# Mutating a minibinder against an Algicella marina TIGR02453 family protein

The target is the TIGR02453 family protein from Algicella marina.

Target sequence: MPPVISAGDQHVTGDAFKGFSPEALEFLQSLHANNTREWFATNRKIYESEIKHPAAAFAATLAEEVENLTGHGHNPKVFRVHRDVRFSTDKTPYNAHVRIALVPQGLGPALPMWFFGLGTAKISLGTGIFTFEKESLEEWRWQVVERGEEIKAMLDAQMESGARIEPPALKRIPRNLPADHPQASLFLHKGLSVWRDYGNPEIATDPGIVEICRRDFARLLPVWQFCRTLKA

Starting binder sequence: EEEYSSEAFELFIEYMQEYFDEKGIKISEKIIKKIYFFIIDNDSLSAEEFDKIIKFFKKNKGVDDDEFEKMFDKLLEELKEERKKEE

Computed backbone of the complex, before any changes:
């Protein structure tokens, strides 16, 4: 099966984004500590200059990187800062983080996405599918039955290199599935995502942050490629 | 107690709020959680079912939050019953 990576041609993207400022990290810490509408209004200009605009530039750069990696175009999405807290126990009005999704261009949200998160305590990068749509869930279960050892080997390789697998959504294997299958624990998943974390958010200020993300996305690529097969 | 909330779950919530917002629908985290658990309990959410949810929100703008939640729970039960008829 040919790789999705376009051999021989890559965009020159290394100059587009050189890291968040130290002020961006300070803003996220301060927002976390002072998460009120009044504080945010007073500091809105800092949010726009150090968070909002740089995040948009970073997301656009990352979309180009995953297009180069996969041969498939992606649309960057920077998640909004405000929260809807009407029914939440946590009444803080703002997200003290930057979250980015890279959404594959094409029909529907069935394709796997890429993720970047910058919080007060860590950076996370990931790829996968939030929840399988009906046809993808059926294909996932079929592939676990037929190729469970291969799927396990792929996931084990990710964990051995420092990644973590999103916890399963189910606590019990559905009755219509073979509970005695050697990889039956995979039936507990109704989505699949794999993540790599850095416990020092200051890495986001590193001028090489794009290169760091490129390397980690490349290490995650087998998961993304596998998820693509779930809709064949 | 929510110390290890899955990142996929939290991203699903944020993604869905943004998705609905683009369609002119302000949706609460609580209602999104109901959709998520419907998917978990019923294997999936079809495009037709999702469209019915979108139409429900547009039809019921301005309804009191408690009444809206009760009506939404009824919608989800109706979707579940429609699946049984197809089987």

Nothing here comes from experiment: all structures and effects on binding are computational predictions.

## Step 1: D65E

What happens when D65E lengthens an acidic side chain in the binder's helix 4?

Prediction: The mutation is computed to be neutral. Aspartate and glutamate both rest against target F87, so the extra methylene appears to add nothing. The starting sequence remains the working design.

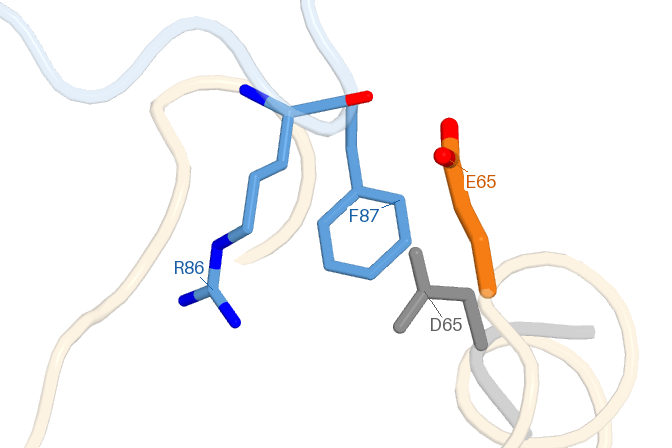
D65E near target R86 and F87, with the old side chain in gray, the new one in orange and target residues in blue. Throughout, dashed lines are the polar contacts of just the one model drawn; the text goes by what most predictions agree on, which may be fewer bonds.

## Step 2: Q17G

How does the binder respond when Q17G removes a side chain from helix 1?

Prediction: The removal is computed to be favorable. Q17 only grazes target R80 and D84, and G17 keeps a marginal contact with R80. Elsewhere, binder S6, A8 and E29 gain contacts with target P167, F130 and R83, respectively. Glycine usually costs helix stability, but clearing this space may let the binder settle better. Q17G joins the working design.

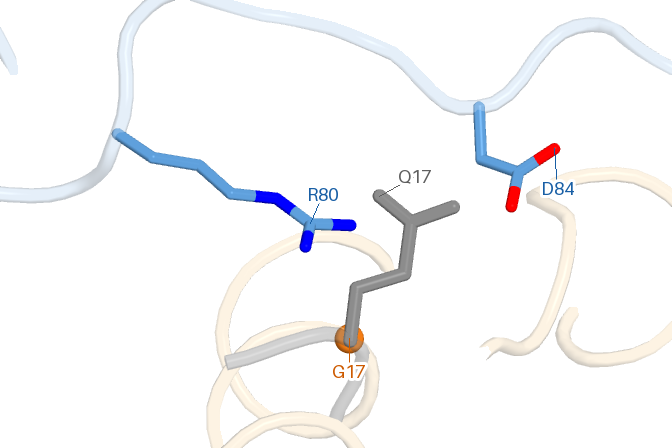
Q17G beside target R80 and D84.

## Step 3: S28P

What does S28P do in the loop leading into the binder's helix 2?

Prediction: Proline here is computed to be favorable. Where serine lies against only target F87, the proline ring also meets D84 and R86. It probably fills the space beside this target loop more fully, and may also steady the binder's backbone. S28P is carried forward.

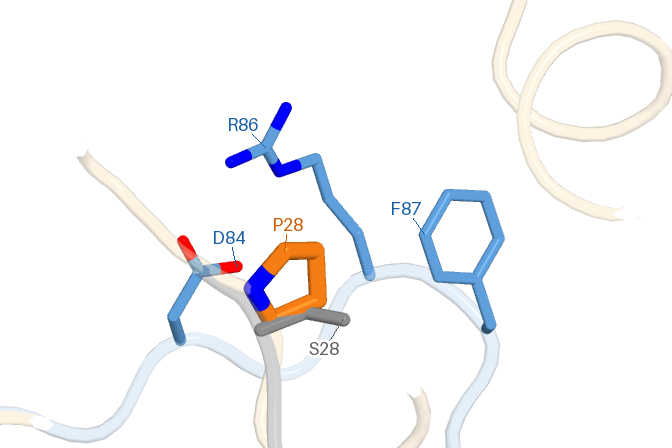
S28P with target D84, R86 and F87.

## Step 4: L11W, E22D and I27V

What comes of combining L11W and E22D in helix 1 with I27V in the following loop?

Prediction: Together they are computed to be favorable. Binder L11 sits among target F79, F115, F130 and W195. The larger W11 keeps these aromatic neighbors and extends to R99, I100, F116 and G117. Binder D22 forms a salt bridge with target K77, which E22 only brushes, while V27, like I27, has little contact with target D84 and R86.

Elsewhere, binder Y36 meets target T131 and binder D65 pairs with target R86, while binder Y15 and F68 lose target K77 and F87, respectively. A better-filled aromatic pocket is a plausible source of the gain, but no variant isolates W11. All three mutations are kept.

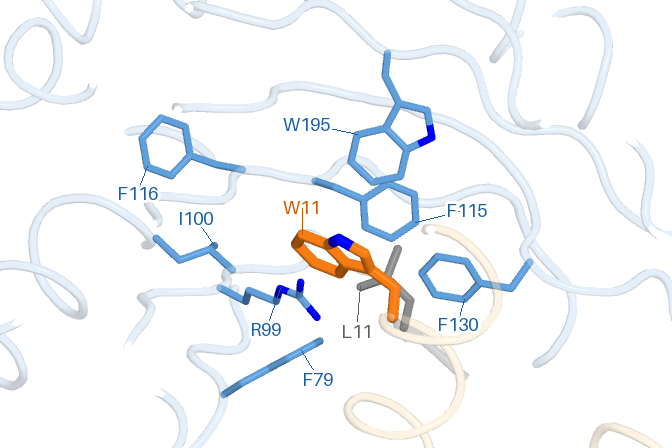
L11W among target F79, R99, I100, F115, F116, F130 and W195.

## Step 5: K70R

Does exchanging one positive side chain for another, K70R in helix 4, matter?

Prediction: The computed effect is negligible. Neither residue holds a lasting contact with the target, and binder Y4 leaves target A169 at no evident cost. The working design keeps K70.

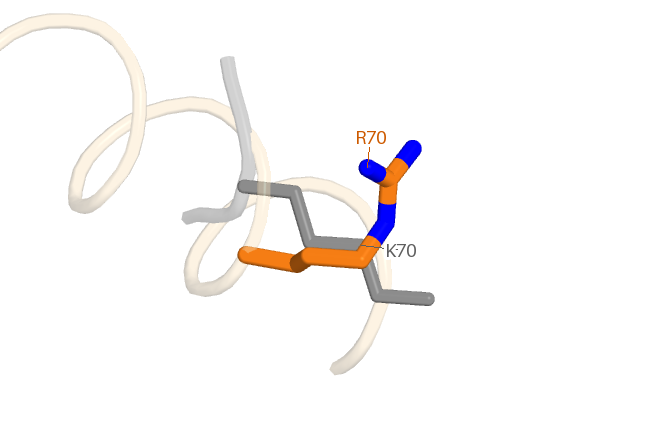
K70R, with no target residue near enough to draw.

## Step 6: E1H and D66E

How does the design fare with E1H at the N-terminus and D66E in helix 4?

Prediction: This pair is computed to be neutral. Binder position 1 has no stable partner either way, and both acids at position 66 merely skim target F87. The contact between binder Y4 and target A169 again disappears. Neither mutation is kept.

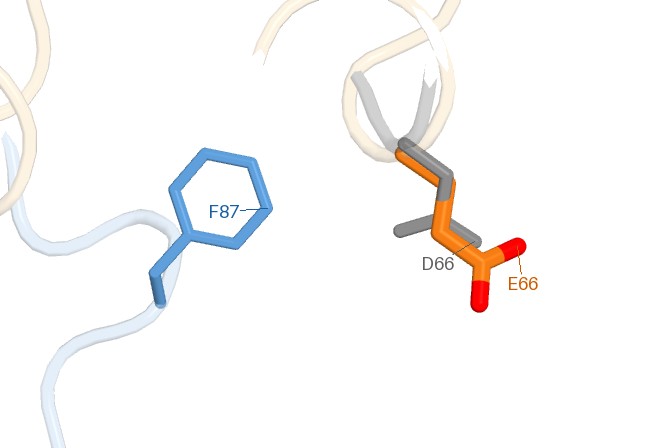
D66E next to target F87.

## Step 7: E1N and L45F

What follows from E1N together with L45F, in the loop after helix 2?

Prediction: Little changes in the computed outcome. Binder N1 only grazes target K171, and F45 gives up the faint contact of L45 with target K134, so the ring finds no steady partner. Binder S44 shifts from target K134 to E133, and binder D43 loses its salt bridge to target R141. The working design is unchanged.

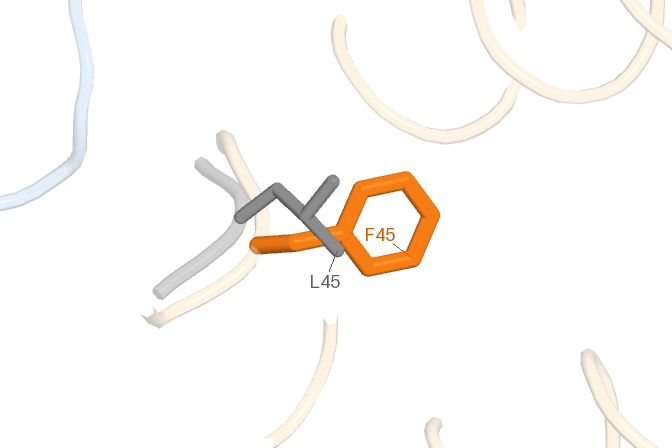
L45F, with no target residue within drawing range.

## Step 8: K26N

What is the effect of K26N, which removes a charge from the loop after helix 1?

Prediction: It is computed to be neutral. Both residues hydrogen-bond to target R86 through their backbone, which may explain why the side chain matters little. Binder E18 loses its salt bridge to target R80 without an apparent penalty. K26 stays.

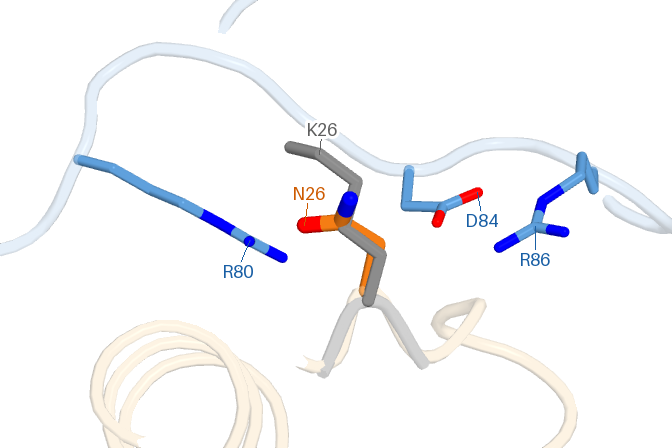
K26N near target R80, D84 and R86.

## Step 9: E7Y and D22E

What if helix 1 takes an aromatic ring through E7Y, along with the reversion D22E?

Prediction: The combination is computed to be neither favorable nor unfavorable. Binder E7 forms salt bridges with target K122 and R164, but also lies near the acidic E166 and D197. Y7 trades these for contact and a hydrogen bond with target S124, keeping the W195 contact and the backbone hydrogen bond to E166. Lost attraction and relieved repulsion may offset each other.

Binder E22 still pairs with target K77, though binder E18 loses its bridge to that lysine and binder I31 leaves target F87. Both mutations are set aside.

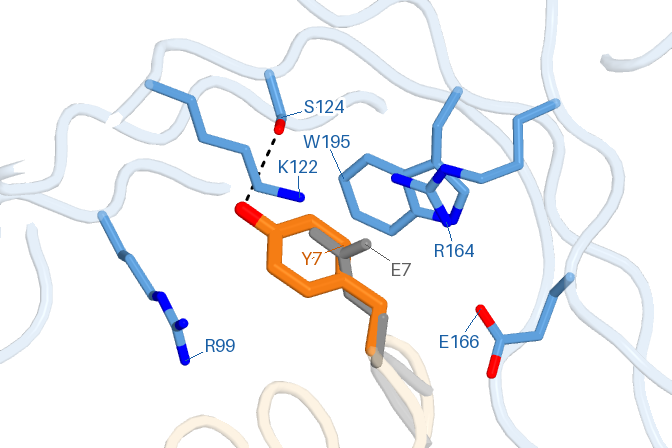
E7Y with target R99, K122, S124, R164, E166 and W195.

## Step 10: E7N

How does a small uncharged side chain, E7N, do at the same helix 1 position?

Prediction: Asparagine is computed to be neutral as well. The salt bridges and nearby like-charge pairings vanish together, leaving the backbone hydrogen bond to target E166 and the contact with W195. This suggests that charge at binder position 7 brings little net benefit. The working design retains E7.

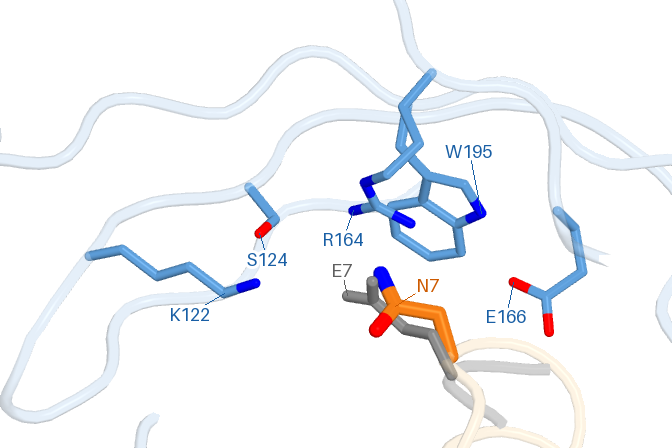
E7N among target K122, S124, R164, E166 and W195.

## Step 11: E10N

What happens when E10N replaces another helix 1 acid with an amide?

Prediction: No real difference is computed. The salt bridge from binder E10 to target R99 fades to a glancing contact. Binder Y4 also leaves target A169, and binder S6 loses its hydrogen bond to target E166. The contacts do not explain why these losses are tolerated. E10N is not adopted.

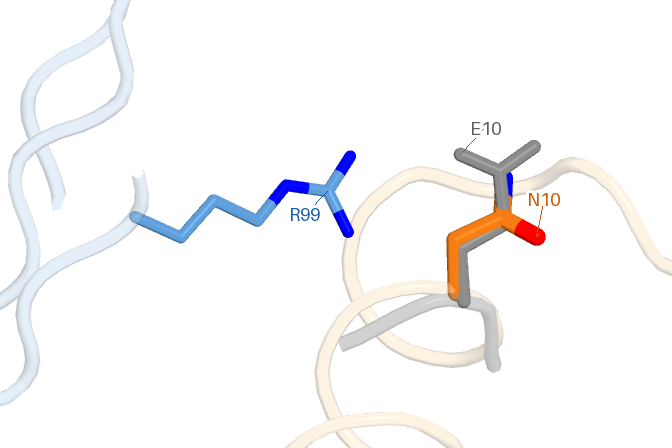
E10N beside target R99.

## Step 12: E1R, S6L and D41S

What results from E1R and S6L in the N-terminal loop, plus D41S in helix 2?

Prediction: As a set, they are computed to be neutral. Binder R1 just reaches target K171, L6 loses the serine's hydrogen bond to target E166, and position 41 stays at the fringe of target K190.

Binder F12 gains contact with target T131, and binder S44 and L45 hydrogen-bond to the target backbone at F132 and K134. Against that, binder Y4 and Y15 lose target A169 and F130, and binder A8 loses its backbone hydrogen bond to target E166. Gains and losses seem to balance, and the working design stands.

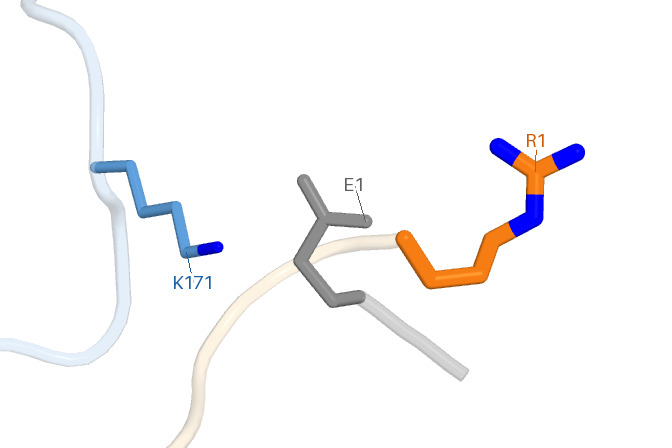
E1R near target K171.

## Step 13: Y4K

How does Y4K, a charge in place of a ring in the N-terminal loop, affect the design?

Prediction: The computed result is essentially unchanged. Binder Y4 leans on target A169, whereas K4 has no persistent partner. As earlier steps suggest, that contact seems dispensable. Y4 is retained.

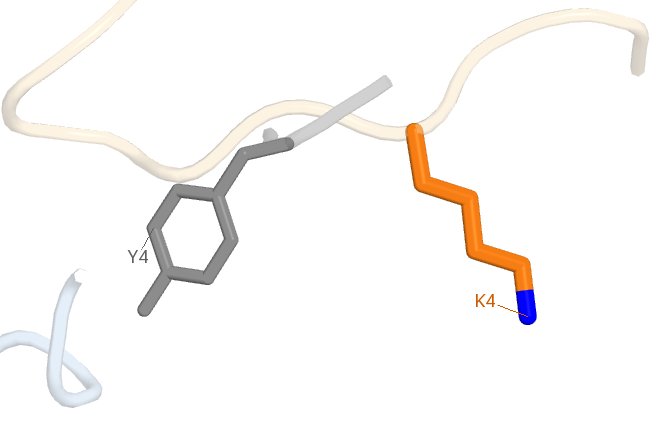
Y4K, with the old binder laid onto the new pose and no target residue close enough to show.

## Step 14: E7D and E18T

What does shortening two helix 1 side chains with E7D and E18T do?

Prediction: The pair is computed to be favorable. Binder D7 keeps the salt bridge to target R164, the backbone hydrogen bond to E166 and the contact with W195. It loses the bridge to target K122 and no longer sits near D197, although the like charge of E166 remains close. Binder T18 gives up salt bridges to target K77 and R80, yet still rests on K77 and F79 and hydrogen-bonds to the R80 backbone.

Binder Y4 also loses target A169, and binder W11 loses target I100. With mostly losses, the contacts do not readily explain the gain. Shorter side chains may be less costly to hold in place, but neither mutation can be credited alone. Both enter the working design.

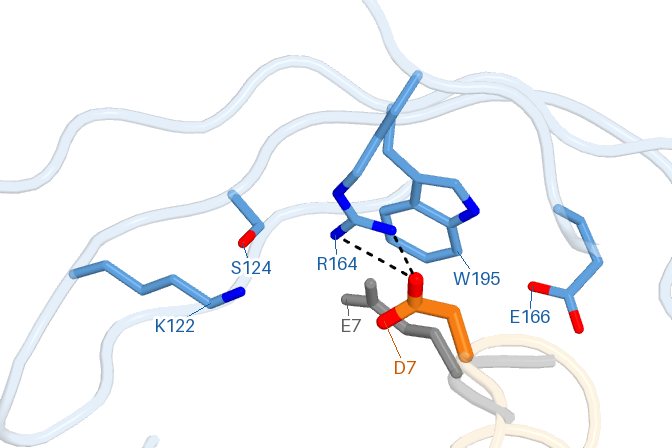
E7D with target K122, S124, R164, E166 and W195.

## Step 15: D21H, N42P and K70R

What is the combined effect of D21H in helix 1, N42P in helix 2 and K70R in helix 4?

Prediction: This set is computed to be strongly unfavorable. Binder D21 forms a salt bridge with target R80 and a hydrogen bond with H82. H21 loses both, though it still touches and hydrogen-bonds to R80. Binder P42 gains a backbone hydrogen bond to target K190, which N42 only brushes, but its neighbor D43 loses the salt bridge to that lysine.

Along helix 1, binder E14 gains a hydrogen bond to target N95 and stops packing against R99. Binder T18 meets target R80, while binder G17 loses the backbone hydrogen bond it makes to R80 in the working design.

Since K70R alone is neutral in step 5, the likelier causes are the missing charge at position 21, a helix distorted by proline, or both. None of the three is kept.

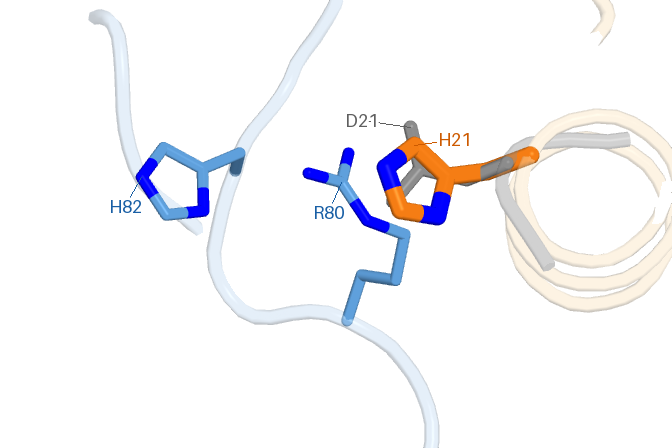
D21H beside target R80 and H82.

## Step 16: K70R

What does K70R do alone, now that the working design carries D7 and T18?

Prediction: Once more it is computed to be neutral. Neither side chain steadily engages the target from helix 4, which supports tracing the previous drop to D21H, N42P or both. K70 stays.

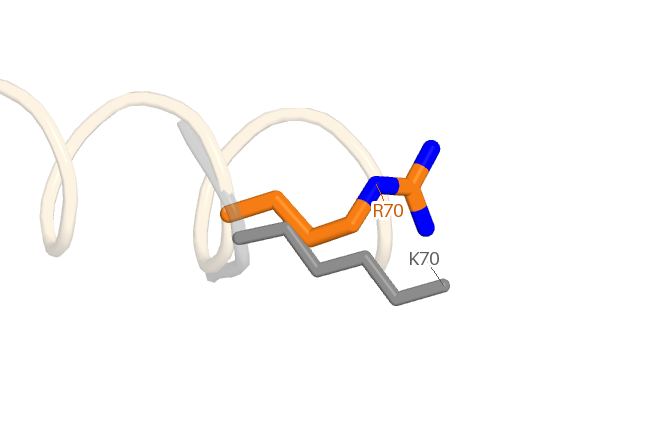
K70R, shown with no target residue nearby.

## Step 17: D66K and K80E

How does the binder take two charge reversals in its helix 4, D66K and K80E?

Prediction: They are computed to make no appreciable difference. Binder position 66 skims target F87 with either charge, and binder position 80 has no lasting target contact, so both probably lie too far out to matter. The working design is unchanged.

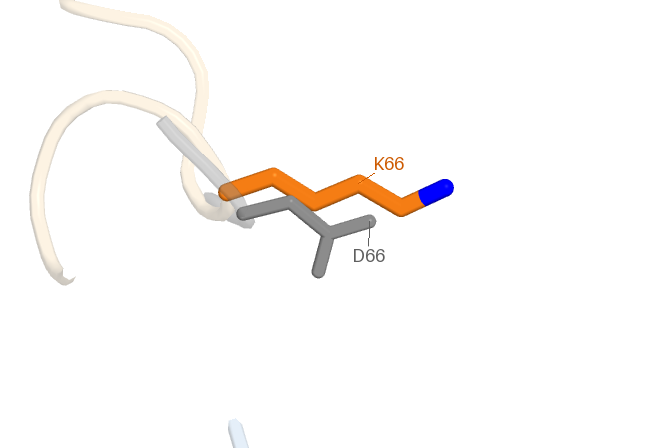
D66K, with no target residue close enough to appear.

## The final design and what the target favors

The best design is the one from step 14, carrying E7D, L11W, Q17G, E18T, E22D, I27V and S28P. It is computed to be far more favorable than the start, and its interface is predicted with confidence.

Final binder sequence: EEEYSSDAFEWFIEYMGTYFDDKGIKVPEKIIKKIYFFIIDNDSLSAEEFDKIIKFFKKNKGVDDDEFEKMFDKLLEELKEERKKEE

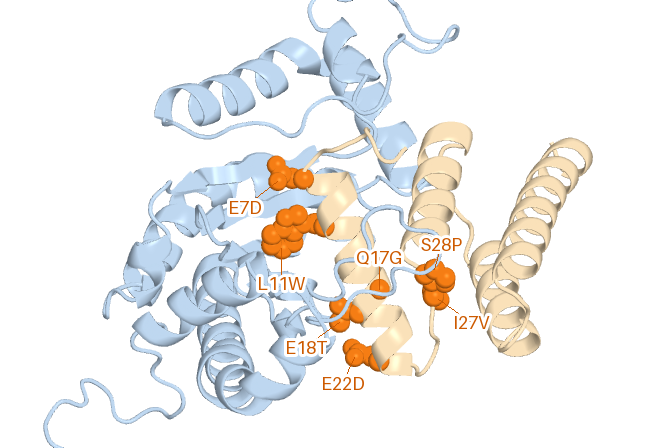
The whole final complex, with the target in pale blue, the binder in pale orange and side chains that differ from the start as orange spheres.

The predictions favor an interface built on binder helix 1, with a large aromatic residue at position 11 among target F79, F115, F130 and W195, supported by binder F12 and Y15. Acids surround this core: binder D7 pairs with target R164, E10 and E14 with target R99, D21 with target R80, and D22 with target K77. Not every charge is essential, since positions 7 and 10 each tolerate asparagine. Glycine is favored at 17, and the shorter D7 and T18 are favored as a pair, just as W11 is favored together with D22 and V27.

Beyond helix 1, the predictions favor proline at binder position 28, against target D84, R86 and F87. Binder E29 and D65 supply acids for target R83 and R86, while binder I40 and D43 hold target K190.

The substitutions tried at peripheral binder positions 1, 4, 45, 66, 70 and 80 bring no predicted gain. What the predictions argue against is replacing the acid at 21 with histidine while putting proline at 42, a combination that accompanies the loss of salt bridges to target R80 and K190.